# Side-chain swaps in a nanobody against a fly sulfurtransferase

The nanobody covers a patch of loops and helices on a sulfurtransferase from Diptera. This surface mixes nonpolar side chains, charged ones and exposed backbone. Nothing here is measured in a lab: structures and outcomes alike are computed.

Target sequence: MATYEEVKDIPNHPEKYLFDVRNESELKETGVLPASINIPLSELEKALNLPEEDFAQTYGRVKPAVDAVLIFSCKAGGRAARAANLASTLGFTNAKAYAGSWTEWQAKQS

Starting nanobody: EVQLVESGGGLVQPGGSLRLSCAASGFGFSMYPMSWVRQAPGKGLEWIGRIPVQGYTNYNPSLESLVTISRDNSKNTLYLQMNSLRAEDTATYYCARNLGYFGSSSGIWGLDVWGQGTTVTVSS

Predicted complex (target, then binder):
């Protein structure tokens, strides 16, 4: 599980990946986590199976290596946990969920 | 204080070229994606493109052949190179910091810090 502090520090770690698996309409309504990459959960398996060039063209970021730290977030943690499990089944060995997700992030922004 | 300051605007003839600069301060510039946005007089905002921390720059498809976005992280500076300028490219040009990476082309949502803008006038 990723902590709030780990997620807050992501902008200082360009080698780590913070994925928001909410739909784009949710992000437009609430705002986003800093340095996050939006891949809706329904598209995640296809995204992580893309060739490196196609991933970069689609999401604007170099495709993560299989041993990269991947942190998944959503609204309340359920989709994030499913995303982390999916990534693990695809061979990503350091996938974890930010269980508090947007709800915790928002609450801790004063 | 987080600040973005654009420069390099001015008067240019049709067919000309111009390079705009955006000086960033008060944050870890190299850790954020950055965007250029423009607003023609009396018009809405038009997103030009986004340059990532790593990877490929994303452009508004309607402008892709006219512009090139680059960054120099050692100077905390974002650049916009514009070529073959036309009267319709007359606008105020803004740089902005992205909070993250989103698949929507041409959207300006998720831009949290904006500069004051620099004005480009393309006139014969």
């Amino acid at each position: 599980m990723a902590t709030y502090e780990e997620v807050k520090d992501i902008p200082n770690h360009p080698e780590k990946y913070l994925f928001d698996v909410r739909n784009e309409s949710e992000l437009k309504e609430t705002g986003v986590l800093p340095a996050s990459i939006n891949i809706p959960l329904s598209e995640l398996e296809k995204a992580l199976n893309l060739p490196e060039e196609d991933f970069a063209q689609t999401y604007g970021r170099v495709k993560p290596a299989v041993d990269a730290v991947l942190i998944f977030s959503c609204k309340a943690g359920g989709r994030a946990a499913r995303a982390a499990n999916l990534a693990s089944t695809l061979g990503f060995t350091n996938a974890k969920a930010y269980a508090g997700s947007w709800t915790e992030w928002q609450a801790k922004q004063s | 204080e987080v600040q973005l300051v654009e420069s390099g605007g001015g008067l240019v003839q049709p067919g000309g070229s111009l390079r705009l600069s955006c000086a960033a301060s008060g944050f870890g510039f190299s850790m954020y994606p950055m965007s250029w946005v423009r607003q023609a007089p009396g018009k809405g905002l038009e997103w030009i493109g986004r340059i990532p921390v790593q990877g490929y720059t994303n452009y508004n498809p309607s402008l892709e052949s006219l512009v090139t976005i680059s960054r120099d992280n050692s100077k905390n500076t974002l650049y916009l190179q514009m070529n073959s300028l036309r009267a319709e490219d007359t606008a105020t040009y803004y740089c902005a910091r992205n909070l993250g990476y989103f698949g929507s082309s041409s959207g300006i949502w998720g831009l949290d810090v904006w500069g004051q803008g620099t004005t480009v006038t393309v006139s014969s």

Numbering runs sequentially along each chain, without an antibody scheme. Each variant is built on the current lead and compared with it; CDR1, CDR2 and CDR3 are the nanobody's binding loops.

## G28P

Problem: What happens when Gly28 in CDR1 becomes proline?

Solution: The predicted effect is positive, and this variant becomes the current lead. The start has no reliable placement, whereas Pro28 now rests against target Pro11. Proline may help by adding nonpolar surface and stiffening the loop.

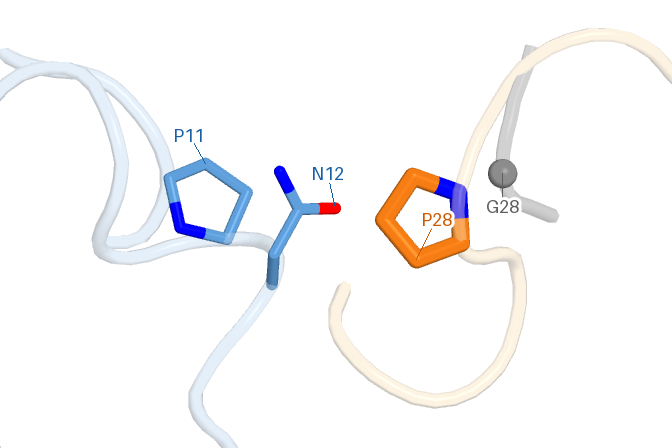
G28P near target Pro11 and Asn12, with the old residue gray, the new orange and the target blue. These views use one predicted model apiece and draw its polar contacts as dashes; the discussion ignores those that don't recur across predictions.

## Q54R/L99F/Y101W

Problem: Suppose Gln54 in CDR2 becomes arginine, while Leu99 and Tyr101 in CDR3 become phenylalanine and tryptophan. What follows?

Solution: The variant is far less likely to bind, by the model, and cannot be placed reliably. All three original residues combine packing with backbone hydrogen bonds to the target. Larger side chains may disrupt that close fit, though no single swap can be blamed.

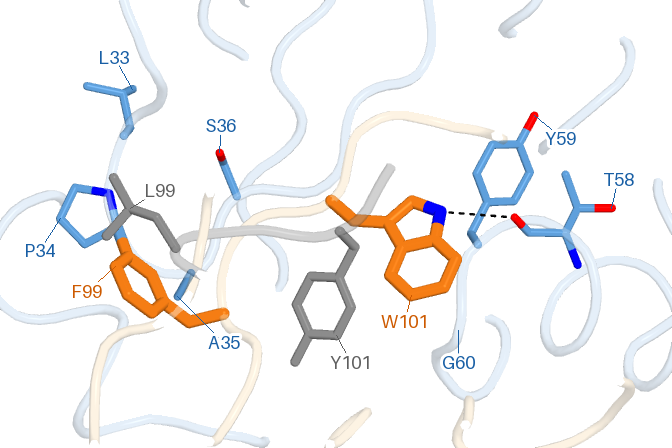
Y101W and L99F near target Pro34, Ala35 and Tyr59.

## M31I

Problem: How does isoleucine compare with Met31 in CDR1?

Solution: It underperforms badly in silico. Met31 lies against target Pro11 and Pro14; with isoleucine, no convincing complex forms. A shorter, branched side chain may lack methionine's flexible reach.

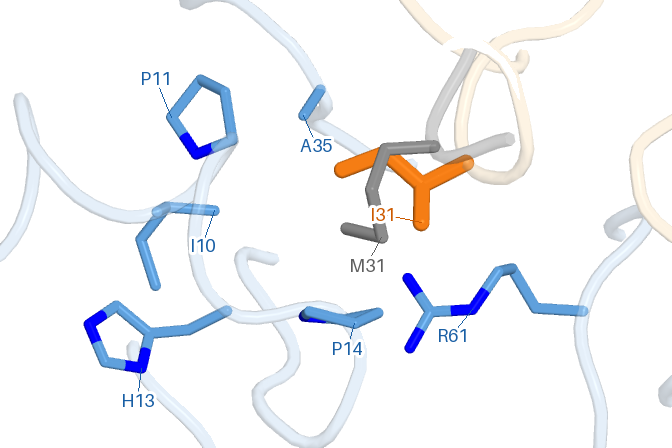
M31I near target Pro11 and Pro14.

## W109I

Problem: And if isoleucine replaces Trp109 in CDR3?

Solution: The modelled interaction gets much weaker. Trp109 covers target Leu27 and Lys28, and without it the nanobody's position is uncertain. Isoleucine is hydrophobic too, but probably too small to span both.

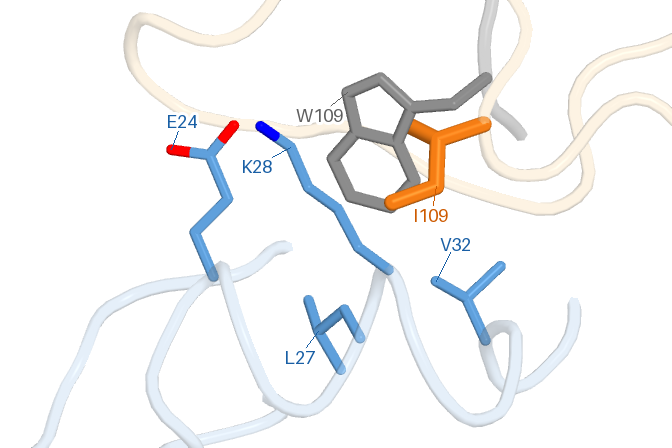
W109I near target Leu27 and Lys28.

## L99D

Problem: What does aspartate do in place of Leu99 in CDR3?

Solution: The predicted effect is strongly negative. Leu99 touches target Val32 and Pro34 and makes a backbone hydrogen bond with Ala35; the variant has no dependable pose. Burying a charge against those nonpolar residues is probably costly.

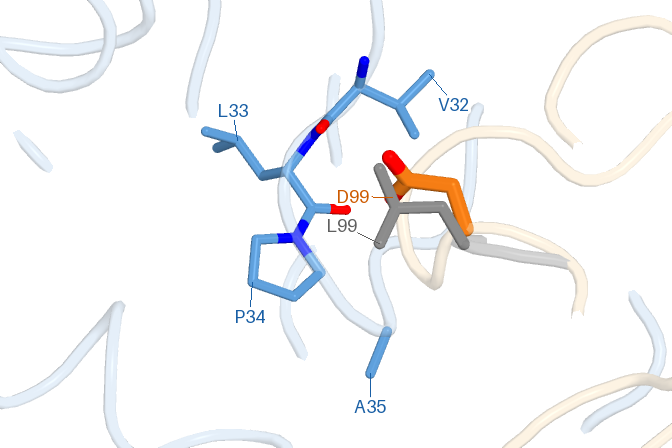
L99D laid onto the earlier pose, near target Val32 and Pro34.

## L99Y

Problem: What about tyrosine at the same position?

Solution: By the model, binding is far less likely. Leucine's fit against target Val32 and Pro34 gives way to an uncertain arrangement. Tyrosine is uncharged, which suggests that size and shape also matter here.

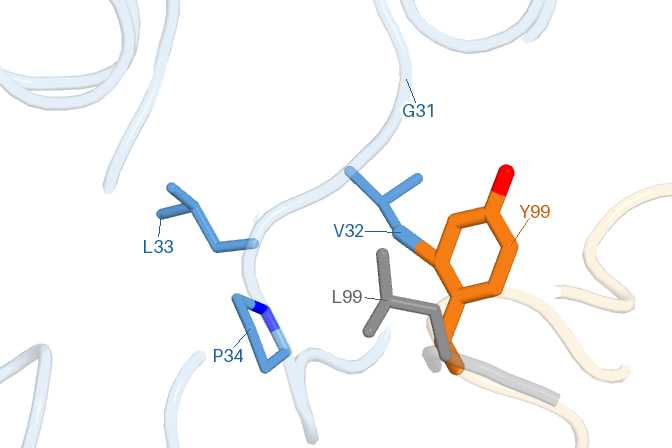
L99Y near target Val32 and Pro34.

## N58S/L99F/F102H

Problem: Asn58 in CDR2 becomes serine, while Leu99 and Phe102 in CDR3 become phenylalanine and histidine. Which way does the prediction move?

Solution: The variant sharply underperforms in silico and finds no settled position. Asn58 has no consistent target contact, whereas Phe102 meets target Leu27 and Val32. Disturbed nonpolar packing at 99 or 102 is plausible, but the effects cannot be separated.

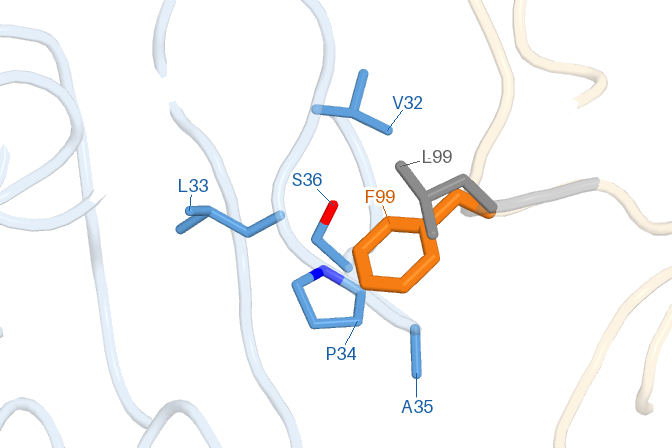
L99F laid onto the earlier pose, near target Val32 and Pro34.

## Y101S

Problem: What happens when serine replaces Tyr101 in CDR3?

Solution: The modelled interaction gets stronger, and the swap is kept. Ser101 gives up tyrosine's contacts with target Gly60 and Arg61 but retains packing against Ile37 and backbone hydrogen bonds with Ser36 and Asn38. Binder Gln54 gains a hydrogen bond to the backbone of target Val62. The backbone at 101 apparently matters more than the ring.

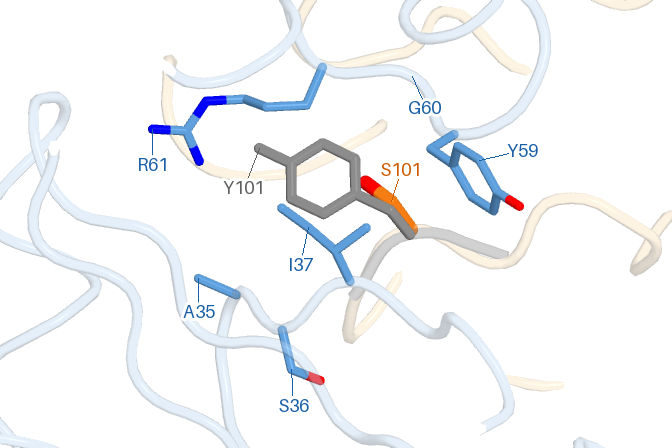
Y101S near target Ser36, Ile37, Gly60 and Arg61.

## W109D

Problem: How does aspartate fare in place of Trp109 in CDR3?

Solution: Binding becomes much less likely, by the model. Tryptophan's packing against target Leu27 and Lys28 goes, and no trustworthy pose remains. Aspartate could in principle pair with the lysine, but that seems a poor substitute for a broad ring.

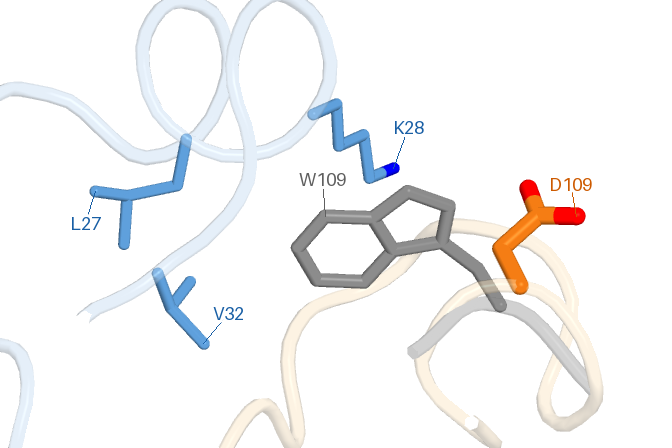
W109D laid onto the earlier pose, near target Leu27 and Lys28.

## G103P

Problem: Gly103 in CDR3 becomes proline. What should we expect?

Solution: The variant outperforms the current lead in silico and replaces it. Glycine only grazes target Thr58, while proline nestles against target Asn38 and Tyr59. Its ring probably fills spare room and steadies the loop.

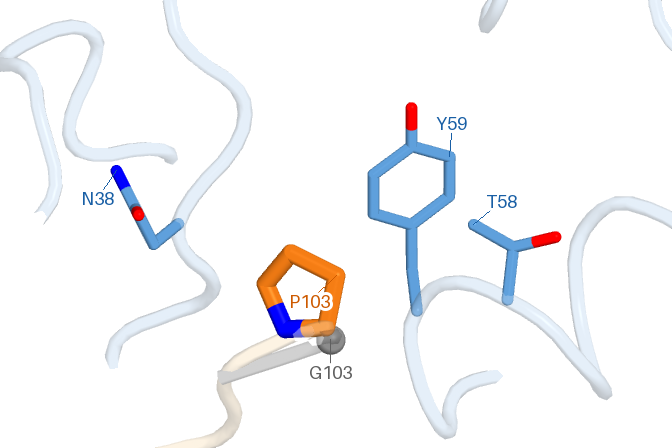
G103P near target Asn38, Thr58 and Tyr59.

## P28Q/P103W/W109R

Problem: What if Pro28 in CDR1 becomes glutamine, with tryptophan for Pro103 and arginine for Trp109 in CDR3?

Solution: The predicted effect is large and negative, leaving the complex ill defined. The swaps remove rings that meet the target at Pro11, at Asn38 and Tyr59, and at Leu27 and Lys28. Any of these losses could contribute.

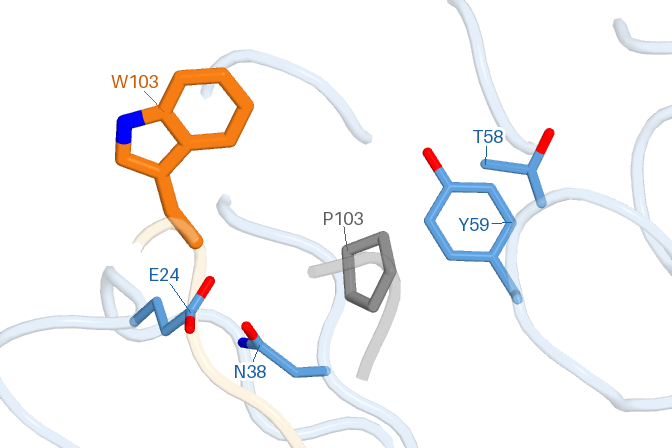
P103W laid onto the earlier pose, near target Asn38 and Tyr59.

## Y56R/S101Y/F102I

Problem: What if Tyr56 in CDR2 becomes arginine, with tyrosine for Ser101 and isoleucine for Phe102 in CDR3?

Solution: The modelled interaction gets much stronger, and all three swaps carry forward. At 56, packing against target Gln57 becomes a hydrogen bond involving backbone. Tyr101 keeps the backbone bonds and touches target Tyr59 and Gly60 instead of Ile37. Ile102 retains target Leu27, Val32 and Asn38 and adds Glu24.

Elsewhere, binder Ser105 gains a hydrogen bond to target Lys28, and binder Trp109 reaches target Gly31. CDR3 seems to sit more snugly, but the credit belongs to the combination.

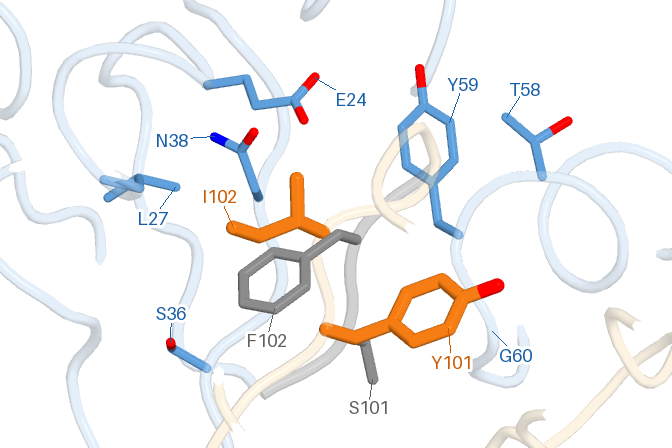
S101Y and F102I near target Glu24, Leu27, Asn38 and Tyr59.

## Y32L

Problem: How does leucine compare with Tyr32 in CDR1?

Solution: It underperforms severely in silico. Tyr32 rests on target Pro11 and Ala35, whereas leucine only brushes Pro14, Gly60 and Arg61 in a shifted pose. Binder Pro28 slides from target Pro11 to Pro14, binder Met31 leaves both for Val62, and binder Pro33 meets target Gly60. The tyrosine may hold CDR1 in register.

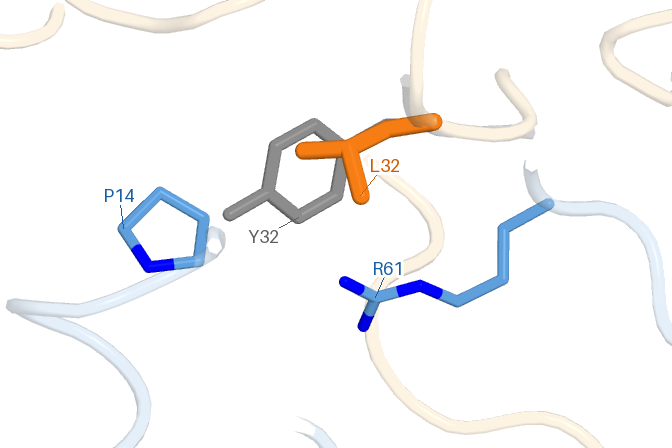
Y32L near target Pro14 and Arg61, with the old binder laid onto the new pose.

## P103G

Problem: In the altered CDR3, what does returning Pro103 to glycine do?

Solution: The predicted effect is negative, so proline stays. Packing against target Asn38, Thr58 and Tyr59 dwindles to a faint touch on Thr58. Binder Ile102 loses target Val32 and Asn38, and binder Ser105 loses its bond to Lys28, although binder Arg56 gains packing with Gln57. Proline appears to organize its neighbors.

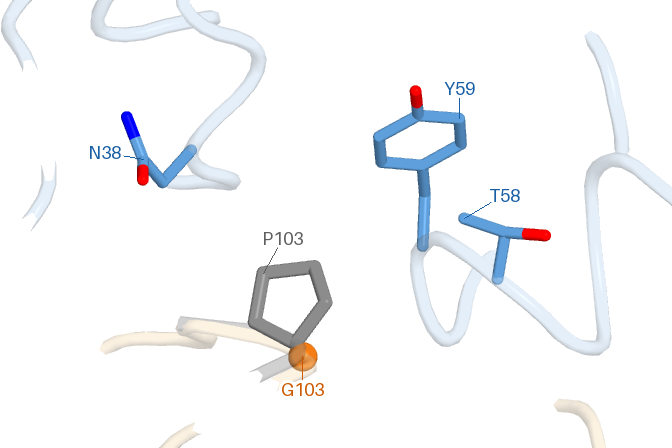
P103G near target Asn38, Thr58 and Tyr59.

## V53E/I102K/P103F

Problem: Val53 in CDR2 becomes glutamate, while Ile102 and Pro103 in CDR3 become lysine and phenylalanine. What results?

Solution: The variant is far less likely to bind, by the model, and lacks a credible placement. Val53 had a backbone hydrogen bond with target Gly60 and leaned on Arg61. The new charges could complement target Arg61 and Glu24, but disrupted packing at any of the three positions may outweigh that.

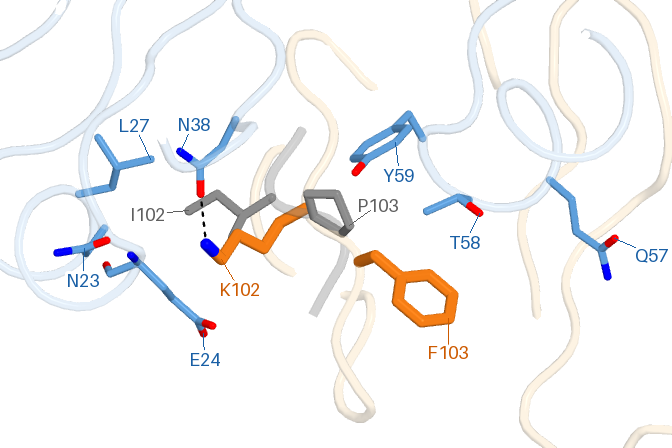
I102K and P103F near target Glu24, Leu27, Asn38 and Tyr59.

## S104R

Problem: What does arginine do in place of Ser104 in CDR3?

Solution: The predicted effect is about neutral, and the current lead stands. A hydrogen bond to target Glu24 is exchanged for a salt bridge with target Glu43, perhaps an even trade.

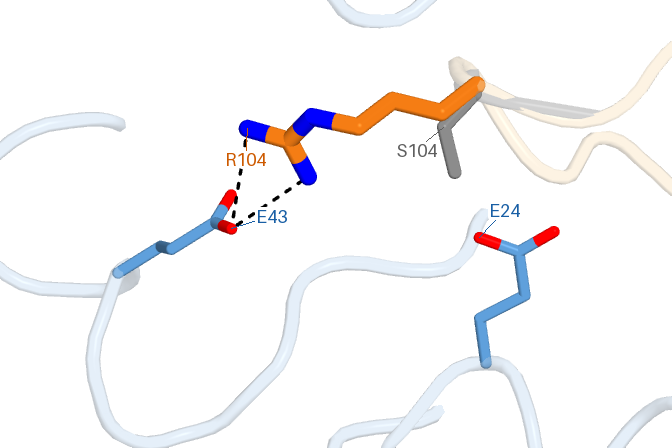
S104R near target Glu24 and Glu43.

## What this target wants from a binder

The best design is the Y56R/S101Y/F102I variant. It differs from the start by G28P/Y56R/F102I/G103P and, by the model, is far more likely to bind, with a confidently predicted interface.

Final nanobody: EVQLVESGGGLVQPGGSLRLSCAASGFPFSMYPMSWVRQAPGKGLEWIGRIPVQGRTNYNPSLESLVTISRDNSKNTLYLQMNSLRAEDTATYYCARNLGYIPSSSGIWGLDVWGQGTTVTVSS

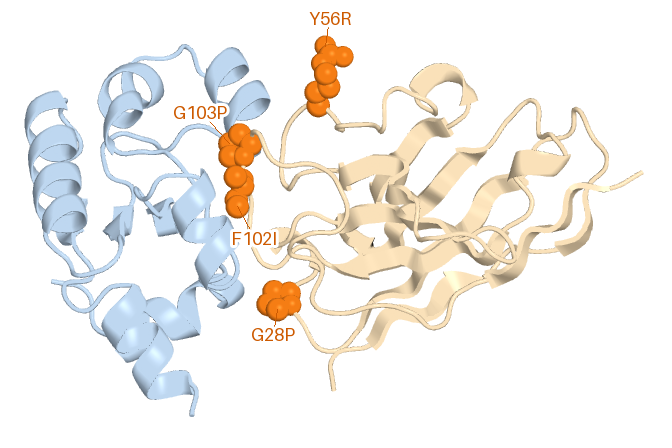
The final complex, with the target pale blue, the binder pale orange and side chains that differ from the start as orange spheres.

The predictions favor backbone pairing surrounded by closely fitted side chains. Binder Val53 and Gln54 pair with target Gly60, while binder Leu99 and Tyr101 pair with target Ala35, Ser36 and Asn38.

In CDR1, they favor rigid Pro28, flexible Met31 and aromatic Tyr32 around target Pro11. In CDR3, they favor leucine at 99, proline at 103 and a broad tryptophan at 109. Position 102 suits a nonpolar residue, though Ile102, like Arg56, is supported only in combination. There is more freedom at 101, which accepts serine or tyrosine, and at 104, which accepts serine or arginine.

The predictions argue against aspartate at 99 or 109 and a bulky ring at 99. They also discourage treating hydrophobic residues as interchangeable: at 31, 32 and 109, shape and reach appear to matter as well.